The starting design is a 74-residue minibinder that lays two helices against a DinB-like domain-containing protein from Anaerolineae. All structures and binding effects described here come from prediction, and none has been measured.

Target sequence: MATSKRAEDYIYRLAVDQRVIRRQLDGLQESDLFLQPQPRGNCANWVLGHIVQSRQDILRSLGLDVFWTEEEEAIYKFGSEPITSQDCPHLPLERLLNDMVRSEEMIVTRLQSITDDELDVLDDEETSLGKTINFQIWHEGYHTGQFEVLRQLSGVNDKVI

Starting design: MSEEEEIRKQNLRFAMAFAVRQQFLGSKGEEITREDLVEMIEFLFEEDGYDLDEELLEEFVEFLENLLEEAKEQ

A model of the two together, with the target as the first chain:
């Protein structure tokens, strides 16, 4: 059990996201990950990469070392170049899934010991650490939700969630 | 609104609802204000490159506020 109820909530939501992502990607081919929703939108490779890149930002917020290089983050960060095909710079699915698991382990380990007092610490803009983390996890939840549409593009019409 | 814009709006509503629903399934350790919802919506629209006017923003805020309120009553 985590020391903070807020941290317990963050841990739960990360676990749900990870379960949903695995189920949504199960059975897809690598090439399916580059299909884009019409009329416009990011492909599954980018969305997963953006989740893992955003988890580097969560690691930073928690005072932990990030493990992606600047080059890897540049592929997937806010404002990055669109990934429109497998020919665009990207990381393969196996890397993205492994790094998702690694980031979760690091984040959860820290969150299990974080206190409410630590979450209440304000940054230079008067935003608490807890509000920052909550926003970051809400942002991940949004992108996790996008996989429903992305899976359907591949012609797999099963119910996952 | 065109059919394409309606589809985009439905996809956005689904993804945002998924994120909000996850918060309800958790411990709800933190209050979410209307201002928080505005910031979240503005960020996501900017990130995904969608135009956002005042009417559309209000529509999404009310949509998410209703979801949050329904969860509190459960």
């Amino acid at each position: 059990m985590a020391t903070s109820k807020r941290a317990e909530d963050y841990i739960y939501r990360l676990a749900v996201d990870q379960r949903v992502i695995r189920r949504q990607l199960d059975g897809l081919q690598e090439s399916d990950l580059f299909l884009q929703p019409q009329p416009r939108g990011n492909c599954a490779n980018w969305v997963l990469g953006h989740i893992v890149q955003s988890r580097q930002d969560i690691l930073r917020s928690l005072g932990l070392d990030v493990f992606w290089t600047e080059e890897e983050e540049a592929i997937y960060k806010f404002g990055s170049e669109p990934i429109t095909s497998q020919d665009c710079p990207h990381l393969p699915l196996e890397r993205l899934l492994n790094d998702m698991v690694r980031s979760e382990e690091m984040i959860v380990t820290r969150l299990q010991s974080i206190t409410d007092d630590e979450l209440d610490v304000l940054d230079d803009e008067e935003t608490s650490l807890g509000k920052t983390i909550n926003f970051q996890i809400w942002h991940e939840g949004y992108h996790t939700g996008q996989f429903e549409v992305l899976r359907q593009l591949s012609g797999v019409n099963d119910k996952v969630i | 609104m065109s059919e394409e814009e309606e589809i985009r709006k439905q996809n956005l509503r689904f993804a945002m609802a998924f994120a909000v629903r996850q918060q309800f399934l958790g411990s709800k350790g933190e209050e979410i204000t209307r201002e928080d919802l505005v910031e979240m919506i503005e960020f996501l629209f900017e990130e995904d490159g969608y135009d956002l006017d005042e009417e559309l923003l209000e529509e999404f805020v009310e949509f998410l506020e209703n979801l949050l309120e329904e969860a509190k009553e459960q």

The binder's first helix runs along the target helix bearing W138, G141, Y142 and G145. Binder L12, A15 and M16 gather around target Y142, while F18 and A19 cover target G141 and its neighbours. From the second helix, M40, F43 and L44 meet the target's aromatic side chains. Binder E47 hydrogen-bonds to target H50, H139 and H143, and binder D48 to target Y142 and Q146.

Trial 1 makes M40Q in the binder's second helix, and the modelled interaction is essentially unchanged. Methionine lies against target F135 and W138. Glutamine, similar in length but polar at the tip, gives up F135 and hydrogen-bonds to W138, while binder D48 loses its bond to target Q146. Gains and losses may cancel, and the starting design remains the baseline.

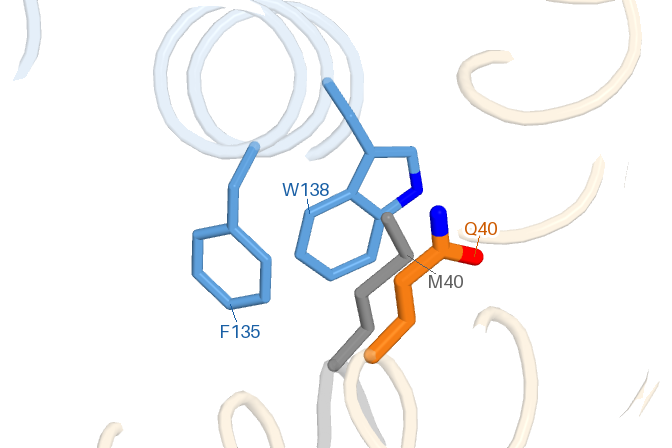
M40Q beside target F135 and W138, with the old side chain in gray, the new one in orange and target residues in blue. Only one of the repeated predictions is pictured each time, with dashes for its possible hydrogen bonds; some don't hold up in repeat predictions, and the text doesn't count them.

Trial 2 tries V20M in the binder's first helix, with no appreciable effect on the modelled interaction. Both side chains rest against target W138, so the longer methionine finds no additional partner. A hydrogen bond appears between binder Q23 and target N134 without an evident benefit, and valine stays.

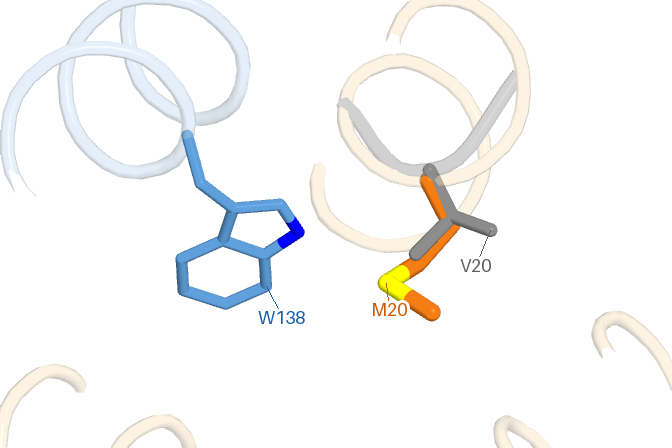
V20M on the binder, with target W138.

In trial 3, L44A in the second helix makes the modelled interaction stronger. Leucine touches target W138 and Y142, whereas alanine keeps only Y142. Elsewhere, binder A15 gains contact with target G145 and Q146, and binder E39 with target F135. Removing bulk plausibly lets both helices settle more closely against the target, which would outweigh the lost contact. L44A enters the baseline.

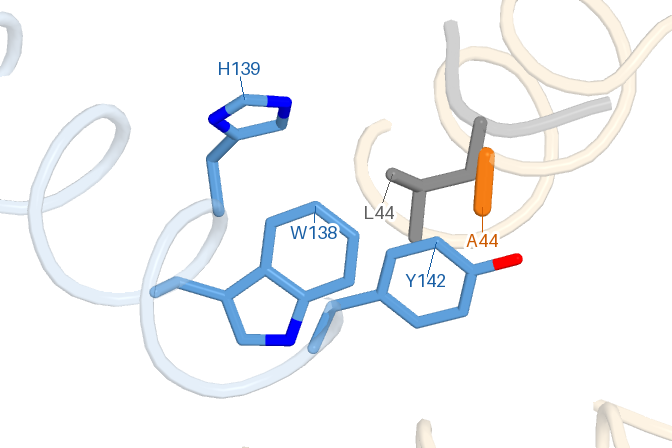
L44A with target W138, H139 and Y142.

Trial 4 introduces A19Y in the first helix, and the modelled interaction gets much weaker. Alanine sits among target W138, G141 and Y142. Tyrosine still meets the first two but loses Y142, and new hydrogen bonds from binder S27 and E30 do not compensate. A glycine on the target lets another helix approach closely, probably too closely to leave room for a ring. The mutation is dropped.

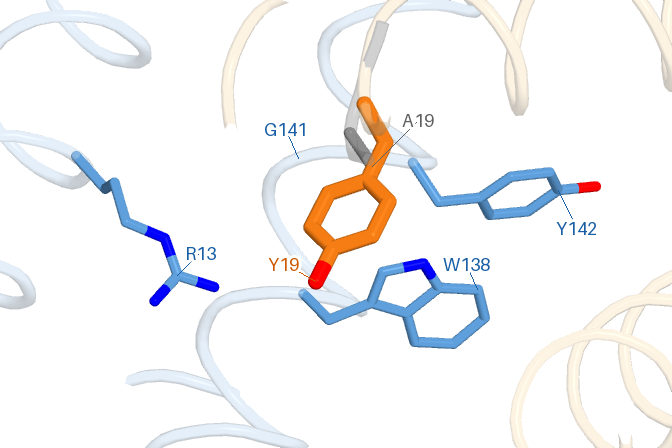
A19Y with target R13, W138, G141 and Y142.

Trial 5 puts A19E at the same site, giving a far weaker modelled interaction. Glutamate forms a salt bridge with target R13 but, like tyrosine, loses Y142, and binder A15 parts from target Q146. Since an aromatic and an acidic replacement both fare badly, size is the likeliest shared cause, perhaps compounded here by burying a charge. Alanine is retained.

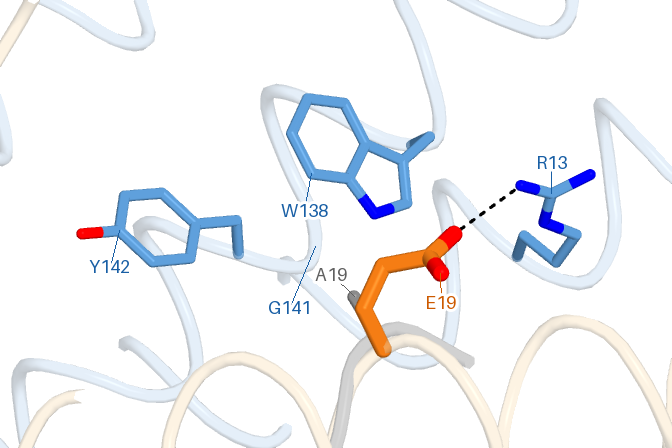
A19E among target R13, W138, G141 and Y142.

With Q22D in trial 6, further along the first helix, the modelled interaction weakens. Glutamine lies against target V16. The shorter aspartate touches target R13 instead and brings a negative charge close to target D17. Repulsion and the lost V16 contact could each contribute, as could aspartate's poor fit to a helix. The baseline keeps glutamine.

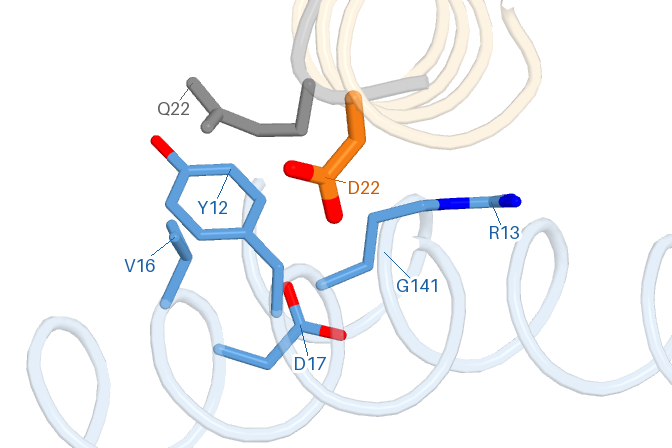
Q22D with target Y12, R13, V16, D17 and G141.

Trial 7, E5N near the start of the first helix, leaves the modelled interaction about where it was. Neither glutamate nor asparagine makes a lasting contact with the target, so the charge at this position appears to matter little. The mutation is not carried forward.

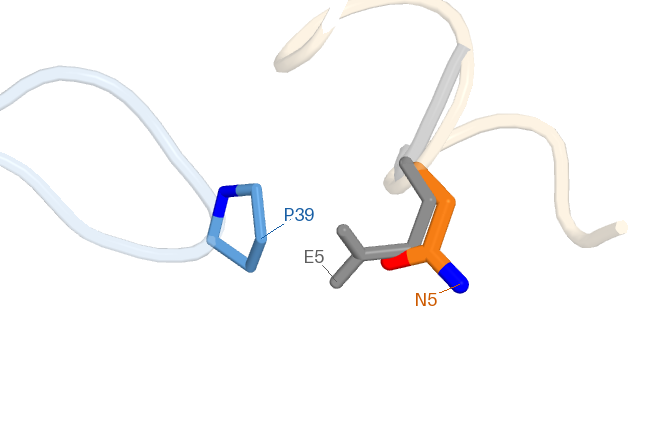
E5N on the binder, with target P39.

Trial 8 makes A15L in the first helix, and the modelled interaction becomes much weaker. Leucine touches the same target residues as alanine, namely Y142, G145 and Q146, but the damage shows elsewhere. Binder F18 loses target V20, binder A19 loses target G141, and binder E47 no longer nestles against target H139. Although binder M16 gains target W138, the pattern suggests that leucine wedges the surfaces apart. Alanine stays.

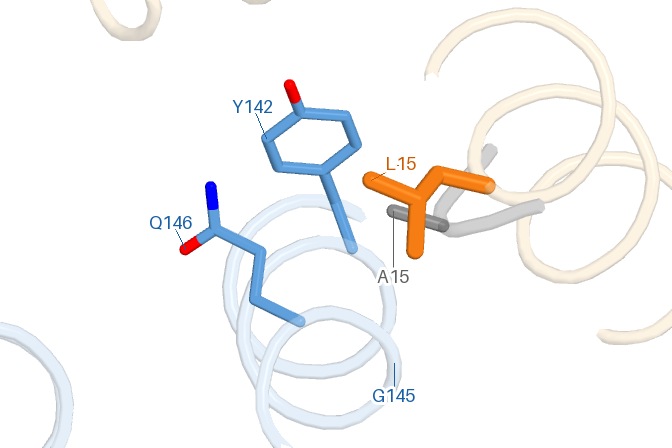
A15L facing target Y142, G145 and Q146.

In trial 9, K28M, in the loop between the binder's first two helices, weakens the modelled interaction. Lysine has no persistent partner on the target, and methionine only grazes target K5 and D9. These contacts do not explain the decline, though a hydrophobic side chain may suit an exposed loop less well than a charged one. The mutation is set aside.

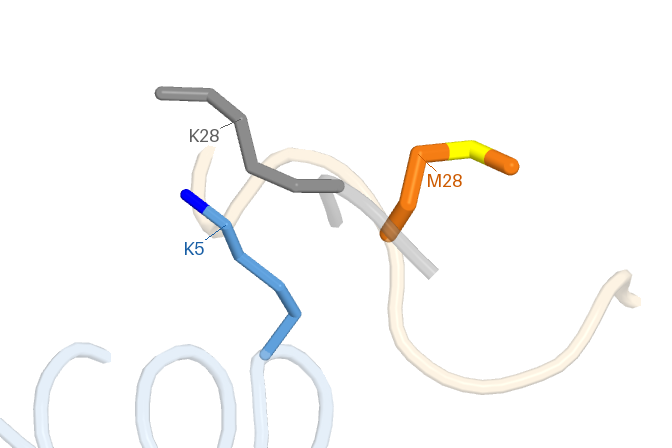
K28M with target K5.

Trial 10 places Y50R in the loop after the second helix, and the modelled interaction holds roughly level. Tyrosine only brushes target R40 in this baseline, and arginine has no stable contact at all. Binder D48 also loses its hold on target Y142, and binder E47 some contact with target H139, at no clear net cost. Tyrosine is kept.

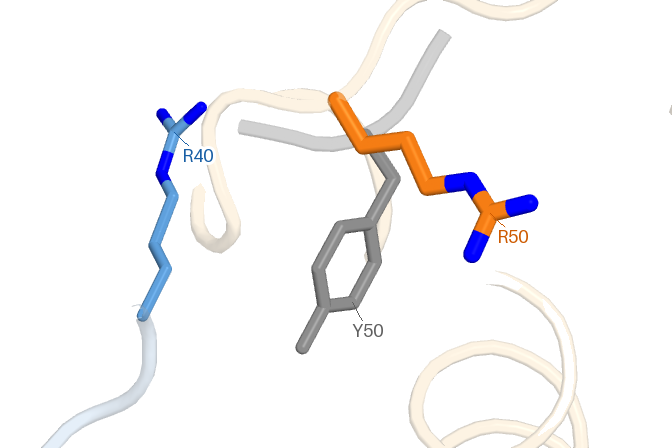
Y50R with target R40.

Trial 11 tries K28I in the loop between the helices, and the modelled interaction gets weaker. Isoleucine rests against target K5, where lysine had no regular contact, while binder A15 loses target Q146. Both hydrophobic replacements do worse than lysine, so its charge or polarity may help, perhaps through solvation or a distant attraction to target E8 and D9. Lysine remains.

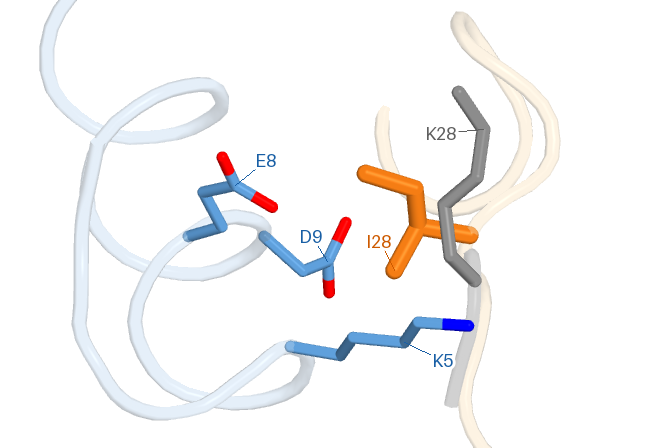
K28I with target K5, E8 and D9.

F14T, in trial 12, makes little difference to the modelled interaction. From the first helix, phenylalanine reaches target E148 and I161, while the smaller threonine keeps only E148. The ring's contact with I161 therefore seems dispensable, possibly because it lies at the rim of the site. The baseline is unchanged.

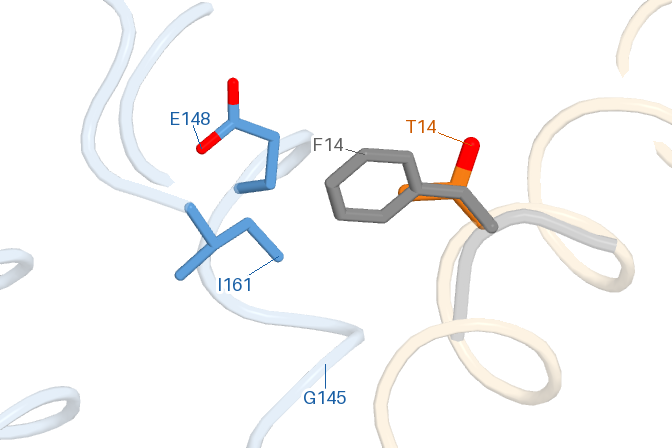
F14T with target G145, E148 and I161.

Trial 13 makes M40Q on the baseline that now carries L44A, and the modelled interaction gets stronger. Here methionine touches only target W138, while glutamine lies against both F135 and W138, though without the hydrogen bond seen in trial 1. Binder A15 loses target Q146. The same mutation was neutral with leucine one turn away at position 44, so the room left by alanine may let glutamine sit better. M40Q joins the baseline.

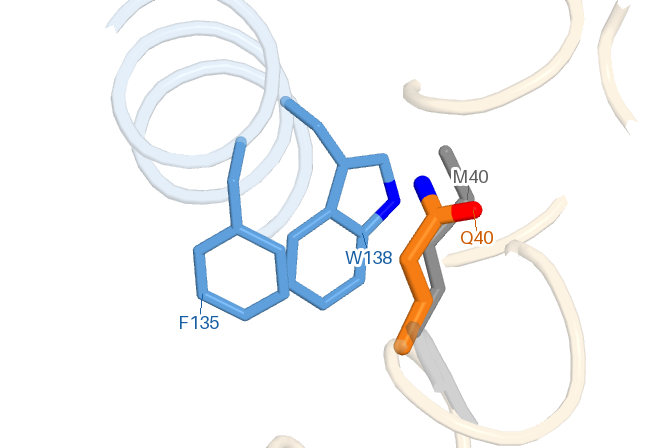
M40Q in the L44A background, with target F135 and W138.

Trial 14 tests A15G, and a weaker modelled interaction results. Alanine's methyl group fits against target Y142 and G145, whereas glycine only skims these and the neighbouring G141 and Q146. Binder E46 loses target F78, although binder F14 and Q40 pick up contacts. Glycine probably leaves a gap and makes the helix less stable. Taken with A15L, this points to a space about the size of alanine, which is retained.

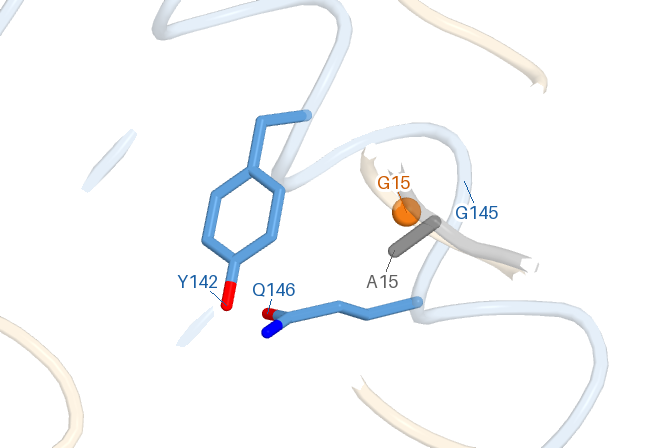
A15G opposite target Y142, G145 and Q146.

In trial 15, D36E in the second helix strengthens the modelled interaction. Aspartate forms a salt bridge with target K131 in the starting design but has no dependable contact in the current baseline. Glutamate keeps the charge, extends one carbon further and hydrogen-bonds to target N134. Binder Q22 also gains contact with target R13 and V16. The extra reach is a likely explanation, possibly helped by glutamate's greater preference for helices. D36E is carried forward.

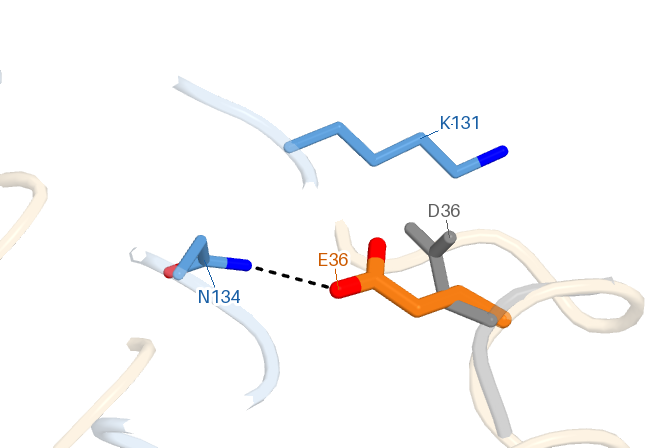
D36E with target K131 and N134.

Trial 16 makes Y50A, and the modelled interaction stays much the same. In this baseline, tyrosine lies against target R40 and hydrogen-bonds to its backbone, and alanine does neither. Binder D48 loses target Y142 and binder E46 loses target F78, while binder F43 gains target W138. As with Y50R, the lost contacts appear to be worth little overall. The baseline keeps tyrosine.

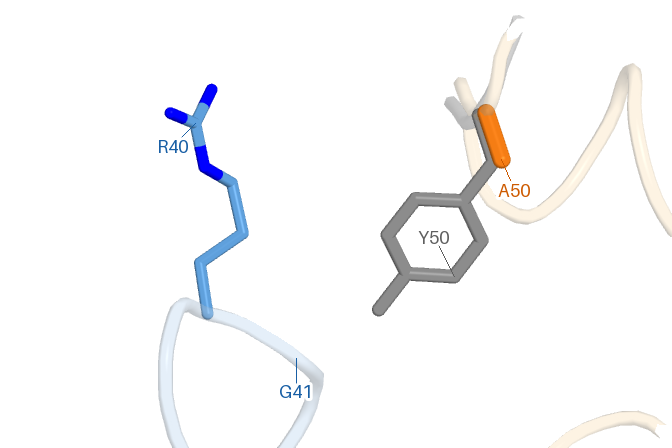
Y50A with target R40 and G41.

The best design overall combines L44A, M40Q and D36E, all in the second helix. Its modelled interaction is much stronger than that of the starting design, and its interface is predicted with confidence. In the final complex, binder Q40 hydrogen-bonds to target W138 as well as lying against it.

Final design: MSEEEEIRKQNLRFAMAFAVRQQFLGSKGEEITREELVEQIEFAFEEDGYDLDEELLEEFVEFLENLLEEAKEQ

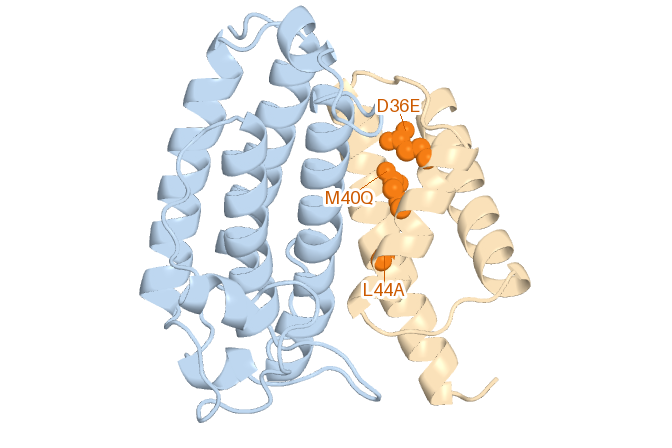
The whole final complex, with the target in pale blue, the binder in pale orange and the side chains that differ from the start as orange spheres.

The predictions favor a binder that fits closely against the target helix running from N134 to V149, with small side chains at the centre. Binder positions 15 and 19, opposite target G145 and G141, do best with alanine among the residues tried, and position 44 prefers alanine to leucine beside target Y142. Further along the target helix, longer polar side chains are favored: glutamine at binder position 40 against W138, at least with A44 present, and glutamate at position 36 to reach N134.

Binder F18 and F43 supply aromatic contact around this centre, E47 bonds to the target's histidines, and D48 bonds to target Y142 and Q146. These contacts appear in both the starting and final designs, but the positions were never mutated, so their importance is inferred from structure alone. Binder positions 5, 14, 20 and 50 tolerate the replacements tried.

The predictions argue most strongly against bulk at binder positions 15 and 19, even when it brings a salt bridge. They also disfavor glycine at 15, aspartate at 22 near target D17, and hydrophobic replacements for the loop lysine at 28.